A protein surface crowded with lysines and arginines, with acidic and hydrophobic side chains scattered among them, poses an awkward problem: a binder must pair the charges it buries while still fitting against their nonpolar neighbours. Here that surface belonged to a secretion system C-terminal sorting domain-containing protein from Flavobacterium aurantiibacter, and the binder was a nanobody.

Target sequence: MRFQAENLSTTEVFSNESVLVKKSENLLKVQSELHEITTVEIFDIQGRLIDKKRGLNAREVTFSLSNITQVLLVKVTSNTGATATKKMIW

Starting nanobody: QVKLEESGGGLVQAGGSLRLSCAASGSTSSISDVGWFRQAPGKEREFVADIIWFTGRTYYADSVKGRFTIYRDNYKNTVYLQMNSLKPEDTAVYYCNADDSRYQTEYWGQGTQVTVSS

Here is the predicted structure of the unmutated complex.
């Protein structure tokens, strides 16, 4: 059982287990197994939005980020409106 | 409340340029990003461009990349869309959208018409 960050709710198919976030050099890659992605939002630990792509219709989304080690919260929204949030060390 | 007012639309010939403005007023301190969407008659509203308030990073739809530039004026709470090399397929009502991460709300302007004739 996994818990989302506060104010995130998903009880449907789009879940943390269906979304993978990984680092490849300076690229942050978001992959969705079940649904097309419409929005990805990247926050720092203070809750500030540092990058975002919206208006998407894709199973994979890539960001180029600076090489500064930090904890990121990555919120992924599907074409159904469901969300999943992944925490990662960048 | 945030209020958005778009301006700068009009009629222009293909290959021409326009600059749209989106002026934000009201409780603007927690706006996280401002973007532009457009809707042509009989079509779904589509994303055009976005600018992140905190970092200034920008993102563009593939159809406008290299032709359109989004930027902001630090003093006026105004976001601009410079549209160059306009094509007839750019004809649409352009809407400004502001997202407010603090209240998890978004705001839309009423739209401004852009018409590109051949």
């Amino acid at each position: 059982m996994r818990f989302q960050a506060e104010n995130l709710s998903t009880t449907e198919v789009f879940s943390n287990e269906s979304v993978l976030v990984k680092k490849s050099e300076n690229l942050l890659k978001v992959q969705s197994e079940l649904h097309e992605i419409t929005t990805v939002e990247i926050f720092d630990i203070q809750g500030r939005l540092i990058d975002k792509k919206r208006g998407l219709n894709a199973r994979e989304v890539t960001f180029s980020l600076s090489n500064i080690t930090q904890v990121l919260l990555v919120k992924v929204t599907s074409n159904t409106g469901a969300t999943a949030t992944k925490k990662m060390i960048w | 409340q945030v209020k958005l007012e778009e301006s700068g639309g009009g009629l222009v010939q293909a290959g021409g340029s326009l600059r749209l403005s989106c002026a934000a007023s009201g409780s603007t301190s927690s706006i996280s990003d401002v973007g532009w969407f457009r809707q042509a008659p009989g079509k779904e509203r589509e994303f055009v461009a976005d600018i992140i308030w905190f970092t200034g990073r920008t993102y563009y739809a593939d159809s406008v990349k290299g032709r359109f530039t989004i930027y902001r004026d630090n003093y006026k709470n105004t976001v601009y869309l410079q549209m160059n090399s306009l094509k007839p397929e750019d004809t649409a009502v352009y809407y400004c959208n502001a997202d407010d991460s603090r209240y998890q709300t978004e705001y839309w302007g009423q739209g401004t018409q852009v018409t590109v004739s051949s």

All structures and effects came from computation, and none from experiment. Residues are numbered sequentially along each chain, without an antibody numbering scheme. Each trial edited the parent sequence, meaning the best design so far, and only improvements were carried forward.

In the first trial, predicted binding after D50Y+R57K+N97E was about the same. The binder's Asp50, in CDR2, had formed a salt bridge with target Arg54; tyrosine instead lay against that arginine and hydrogen-bonded to the backbone of target Lys52. In CDR3, Glu97 turned a hydrogen bond to Arg54 into a salt bridge, perhaps compensating, while binder Lys57 preserved the links to target Asp51 and Ser64.

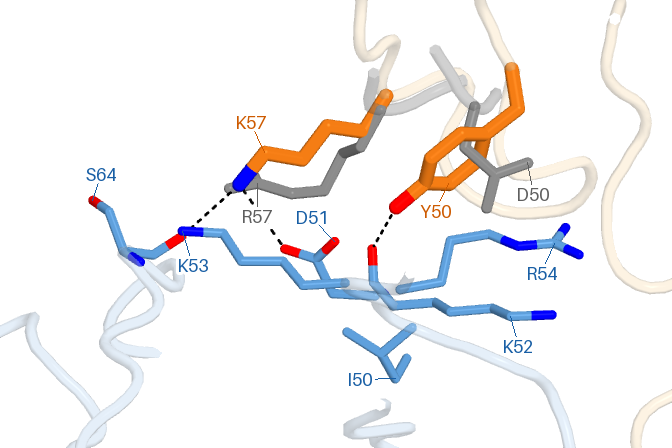
R57K and D50Y, with old side chains gray, new ones orange, and target residues, including Asp51, Lys52, Arg54 and Ser64, blue. Throughout, dashed lines are the polar contacts of just the one model drawn; the text goes by what most predictions agree on, which may be fewer bonds.

The binder bearing F54Y was predicted to perform like the parent sequence. Its Phe54, in CDR2, had rested on target Arg48 and Ile50. Tyrosine added a hydrogen bond to Arg48 but left Ile50, apparently an even exchange.

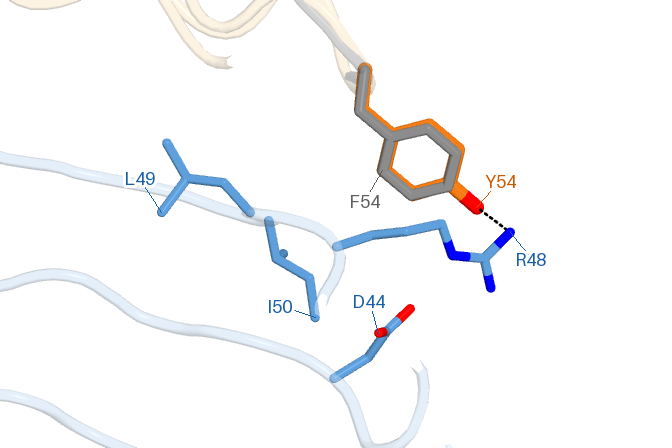
F54Y beside target Arg48 and Ile50.

D33E was modelled as a strongly affinity-reducing edit. Binder Asp33, in CDR1, had touched target Leu49 and formed salt bridges with both Lys52 and Arg54. With glutamate, the binder could not be placed reliably. Since the charge was unchanged, side-chain length probably mattered.

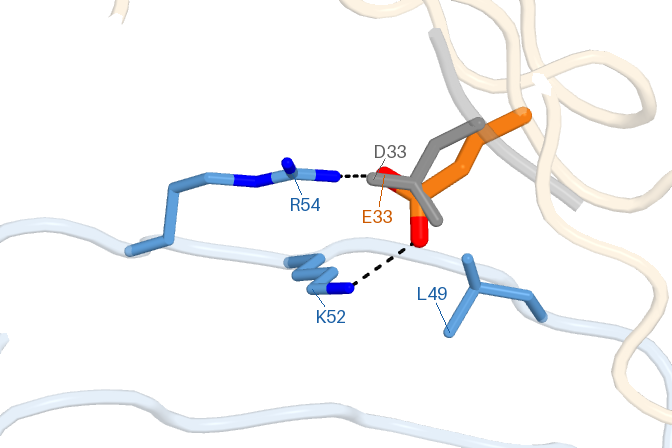
D33E beside target Leu49, Lys52 and Arg54.

Computed binding by the S32L+Y59L+Q104P variant trailed far behind that of the parent sequence. The binder's Ser32 (CDR1) had met target Leu49, its Tyr59 (CDR2) had lain against target Lys53 and Leu56, and its Gln104 (CDR3) had only grazed the target. No dependable complex emerged, and no single edit could be blamed.

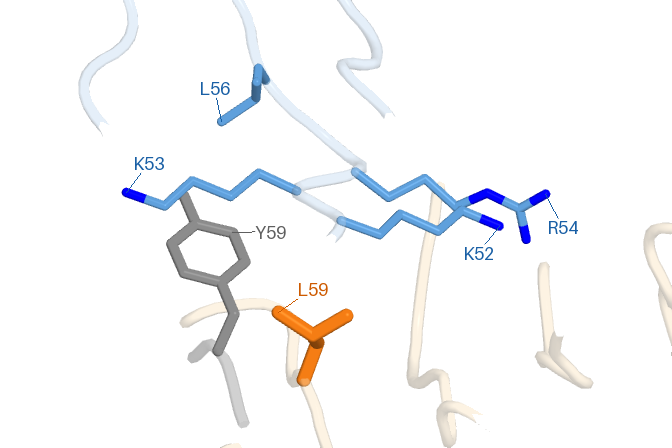
Y59L beside target Lys53 and Leu56.

The I52T+F54L variant was expected to bind much less tightly than the parent sequence. Binder Ile52, in CDR2, had fitted against target Leu49, Asp51 and Lys52. Neither new residue held a lasting contact, and binder Thr55 lost its hydrogen bond to the backbone of target Ile50, suggesting that the loop had loosened.

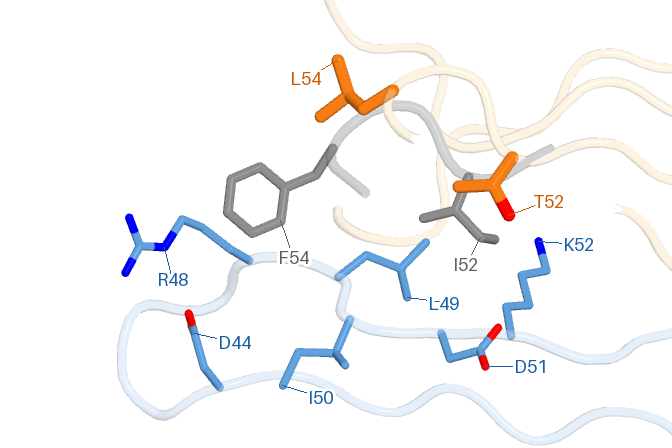
I52T+F54L beside the target stretch from Arg48 to Lys52.

Predicted affinity fell sharply following D50E. The longer acid still paired with target Arg54, but the binder's framework Phe47 came away from target Arg54 and Gly55. The first trial had lost those contacts too without harm, so they did not by themselves explain the drop.

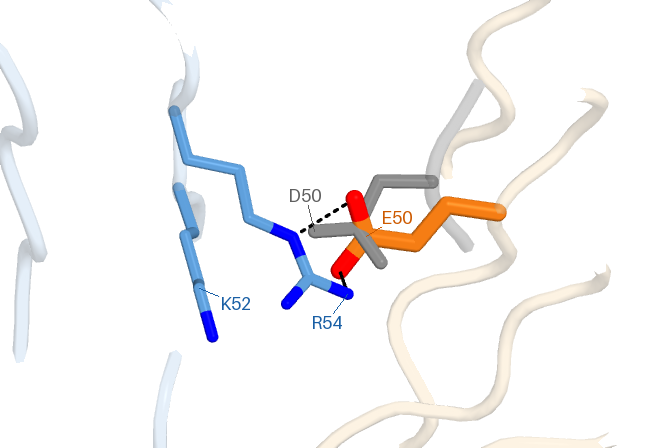
D50E beside target Lys52 and Arg54.

Binding after F54A was computed to be stronger, and the edit entered the parent sequence. Alanine gave up the ring's contacts with target Arg48 and Ile50, while binder Tyr59 gained a hydrogen bond to target Asp51. The contacts offered no clear explanation, although removing bulk may have let CDR2 settle more comfortably.

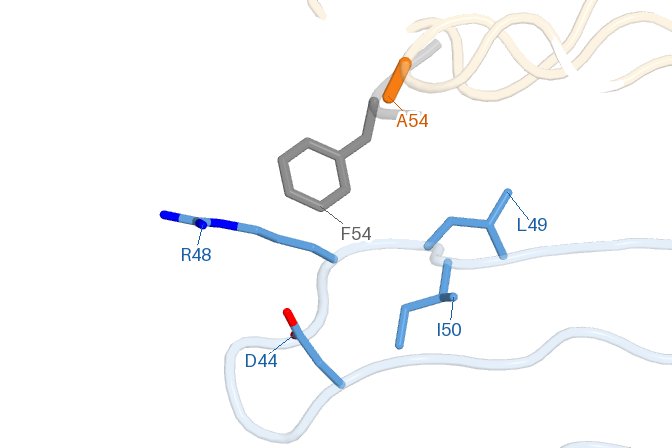
F54A beside target Arg48 and Ile50.

The binder bearing D33Y+I52K+N97D greatly underperformed the parent sequence in the predictions, and its position on the target was uncertain. Tyrosine removed the acid that had paired with target Lys52 and Arg54, the new lysine put a positive charge near target Lys52, and aspartate replaced a hydrogen-bonding partner of Arg54. Poorer charge matching was a plausible cause.

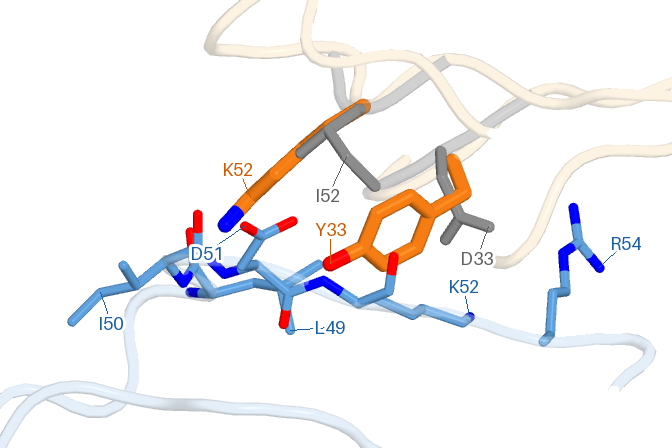
D33Y and I52K, laid onto the earlier design's pose, beside target Leu49, Lys52 and Arg54.

Q104E was modelled as roughly affinity-neutral and was not kept. Binder Gln104 had only brushed target Lys75, whereas glutamate formed a salt bridge with it. Such a pair may gain little when water already solvates both charges well.

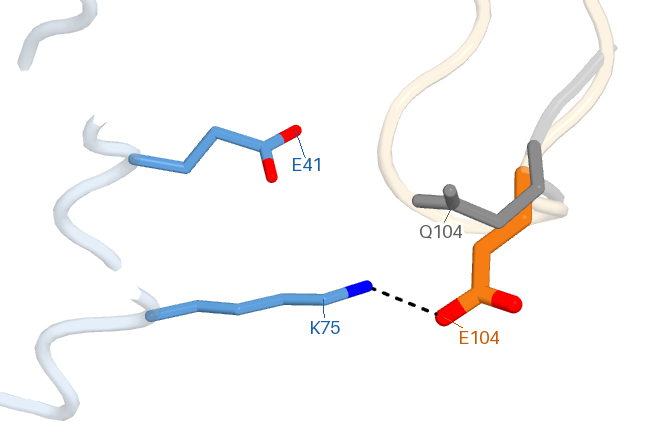
Q104E beside target Glu41 and Lys75.

Predicted binding by the D50S+Y59L+D99E variant fell far short of that of the parent sequence, with no trustworthy binding geometry. The edits removed an acid facing target Arg54, took a ring away from target Asp51 and Lys53, and lengthened the CDR3 acid paired with target Lys52. Any of these could have contributed.

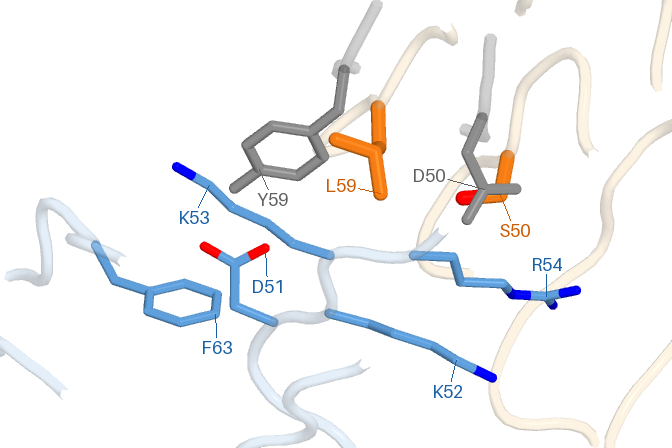
Y59L and D50S beside target Asp51, Lys53 and Arg54.

The complex with the D33K+S101N variant was computed to be much less tight. Binder Ser101, in CDR3, had hydrogen-bonded to target Glu41 and Lys52 and touched Phe43. The binder now sat differently, with neither new residue steadily engaged. Reversing the charge that faced target Lys52 and Arg54 probably caused repulsion, though that edit was not tested alone.

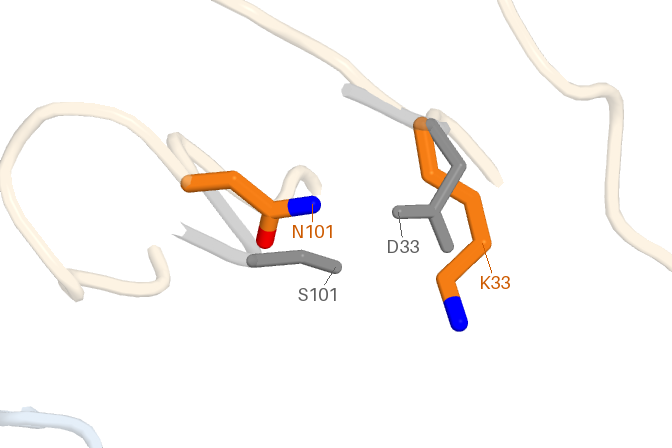
S101N and D33K, with the old binder laid onto the new pose and no target residue near enough to draw.

Following D33G+Y59F, expected affinity decreased steeply. Glycine removed the carboxylate serving target Lys52 and Arg54, and phenylalanine lacked the hydroxyl for hydrogen bonding to target Asp51. The model yielded no reliable arrangement, consistent with a need for at least one of these polar groups.

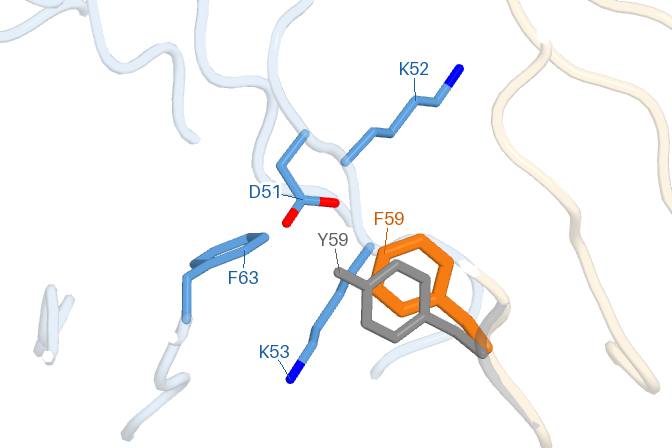
Y59F, laid onto the earlier design's pose, beside target Asp51 and Lys53.

Modelled binding after I52V was weaker. In this parent sequence, the binder's isoleucine had leaned on target Lys52; the shorter valine met target Leu49 and Asp51 instead. Binder Tyr59 also traded its hydrogen bond to Asp51 for contact with target Leu56. Which change, if any, caused the decline was unclear.

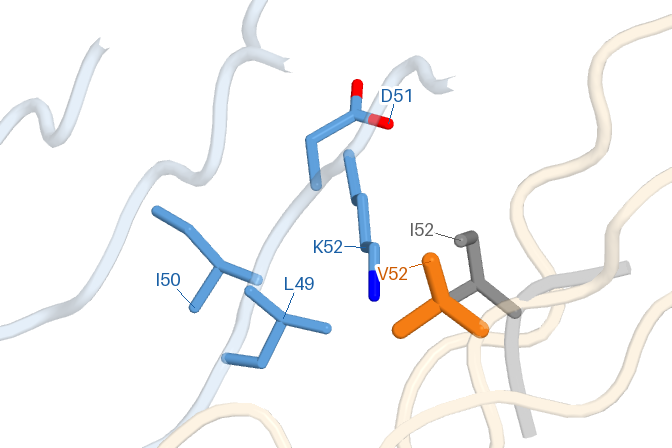
I52V beside target Leu49, Asp51 and Lys52.

The binder bearing S101G+R102L was predicted to underperform the parent sequence. Glycine lost the serine's hydrogen bonds and its contact with target Phe43, while leucine lost the arginine's faint touch on target Phe43 and Gly47. A more flexible, less engaged CDR3 may have been the cost.

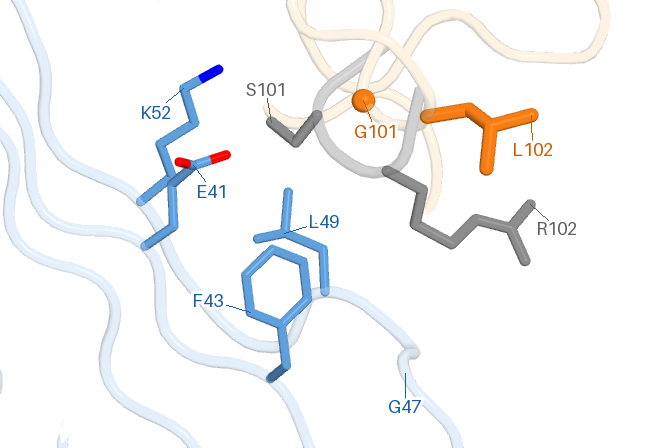
S101G+R102L beside target Glu41, Phe43, Gly47 and Lys52.

D99N+S101A+Q104E was computed to be affinity-enhancing, and all three edits joined the parent sequence. Binder Asn99 gave up a salt bridge with target Lys52 but removed a negative charge near target Glu41. The binder's Ala101 stayed against target Phe43 without the serine's hydrogen bonds, and its Glu104 paired with target Lys75. Relief of repulsion may have helped. Since Q104E alone had changed little, the gain probably needed at least one of the other edits.

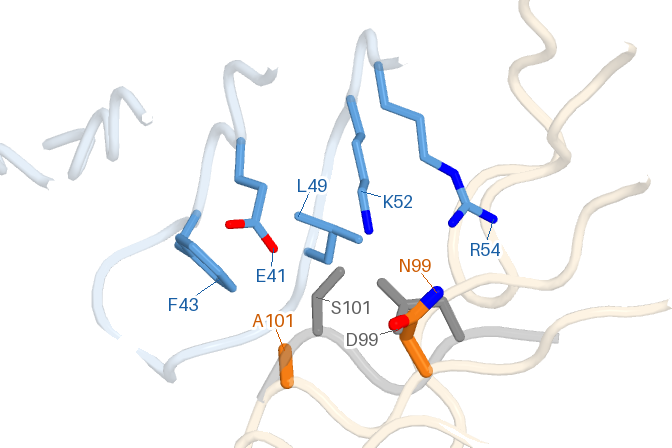
S101A and D99N beside target Glu41, Phe43 and Lys52.

Expected binding by the G35F+Y59L+E104A variant lagged far behind that of the parent sequence, and no convincing complex formed. A bulky ring replaced the CDR1 glycine that had just reached target Arg54, possibly crowding it. The binder also lost its tyrosine against target Lys53 and Leu56 and its acid opposite target Lys75.

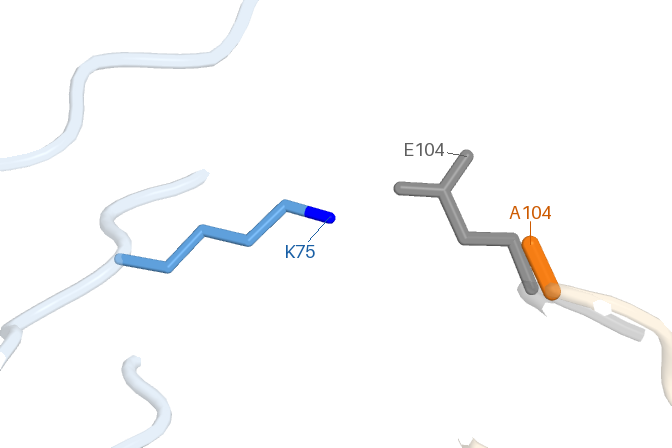
E104A, laid onto the earlier design's pose, beside target Lys75.

The Y59F+N99Q variant was predicted to bind far less tightly than the parent sequence. The binder shifted: its Phe59 lay on target Leu49, Asp51 and Lys52 instead of Lys53 and Leu56, its Gln99 pressed against target Arg54, and CDR1 lost its hold on Leu49. Two conservative edits had together been enough to alter the modelled fit.

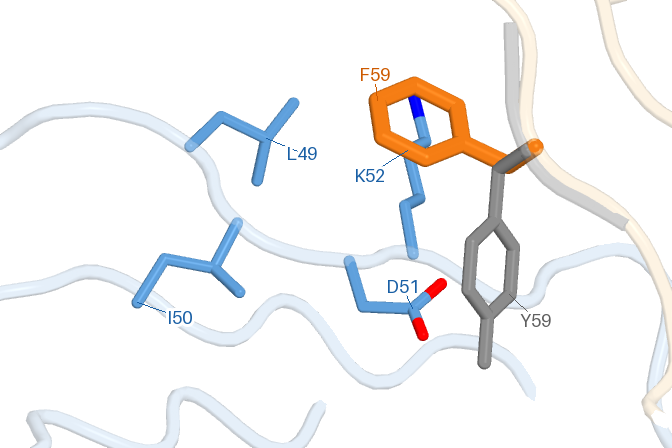
Y59F, with the old binder laid onto the new pose, beside target Leu49, Asp51 and Lys52.

Following T28I+I52V, computed affinity increased, and both edits were kept. Binder position 28, in CDR1, had no lasting target contact before or after. Binder Val52 retained the isoleucine's contacts with target Leu49, Ile50 and Asp51 but left Lys52. These contacts did not explain the gain. Because I52V alone had hurt an earlier parent sequence, either T28I or the intervening CDR3 edits may have made the difference.

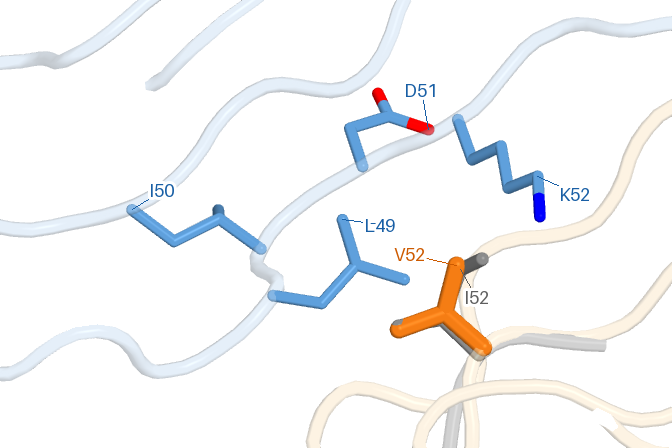
I52V beside target Leu49, Ile50, Asp51 and Lys52.

The best design overall carried T28I+I52V+F54A+D99N+S101A+Q104E. It was predicted to bind far better than the starting nanobody, through a confidently modelled interface.

Final sequence: QVKLEESGGGLVQAGGSLRLSCAASGSISSISDVGWFRQAPGKEREFVADIVWATGRTYYADSVKGRFTIYRDNYKNTVYLQMNSLKPEDTAVYYCNANDARYETEYWGQGTQVTVSS

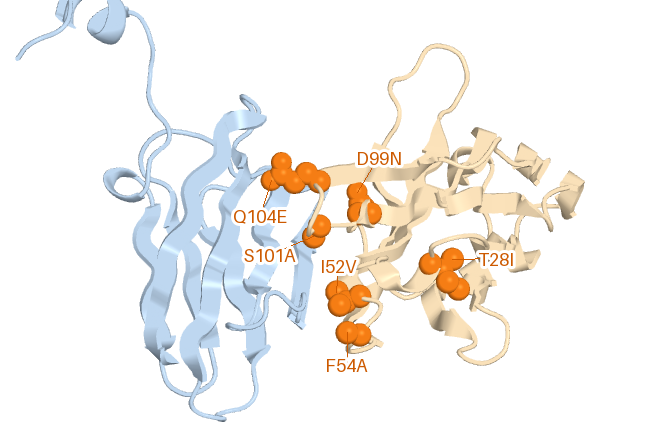
The whole final complex, with the target pale blue, the binder pale orange and side chains that differ from the start as orange spheres.

The predictions favored a binder that met the target's basic strand with short acids: Asp33 facing target Lys52 and Arg54, and Asp50 facing Arg54, supported by the binder's Phe37, Phe47 and Asn97. In CDR2, the favored design kept Tyr59 against target Lys53 and Leu56, a positive residue at 57 for target Asp51, and Thr55 for the backbone of target Ile50. It had a small residue at 54 and a branched hydrophobic one at 52, where the choice between isoleucine and valine seemed to depend on context. In CDR3, the preferred combination was a neutral Asn99, Ala101 against target Phe43, and Glu104 opposite target Lys75.

The predictions disfavored lengthening either binder Asp33 or Asp50 to glutamate. Every variant that replaced binder Asp33 or Tyr59, or made position 52 polar, fared much worse, although most of those variants carried other edits as well.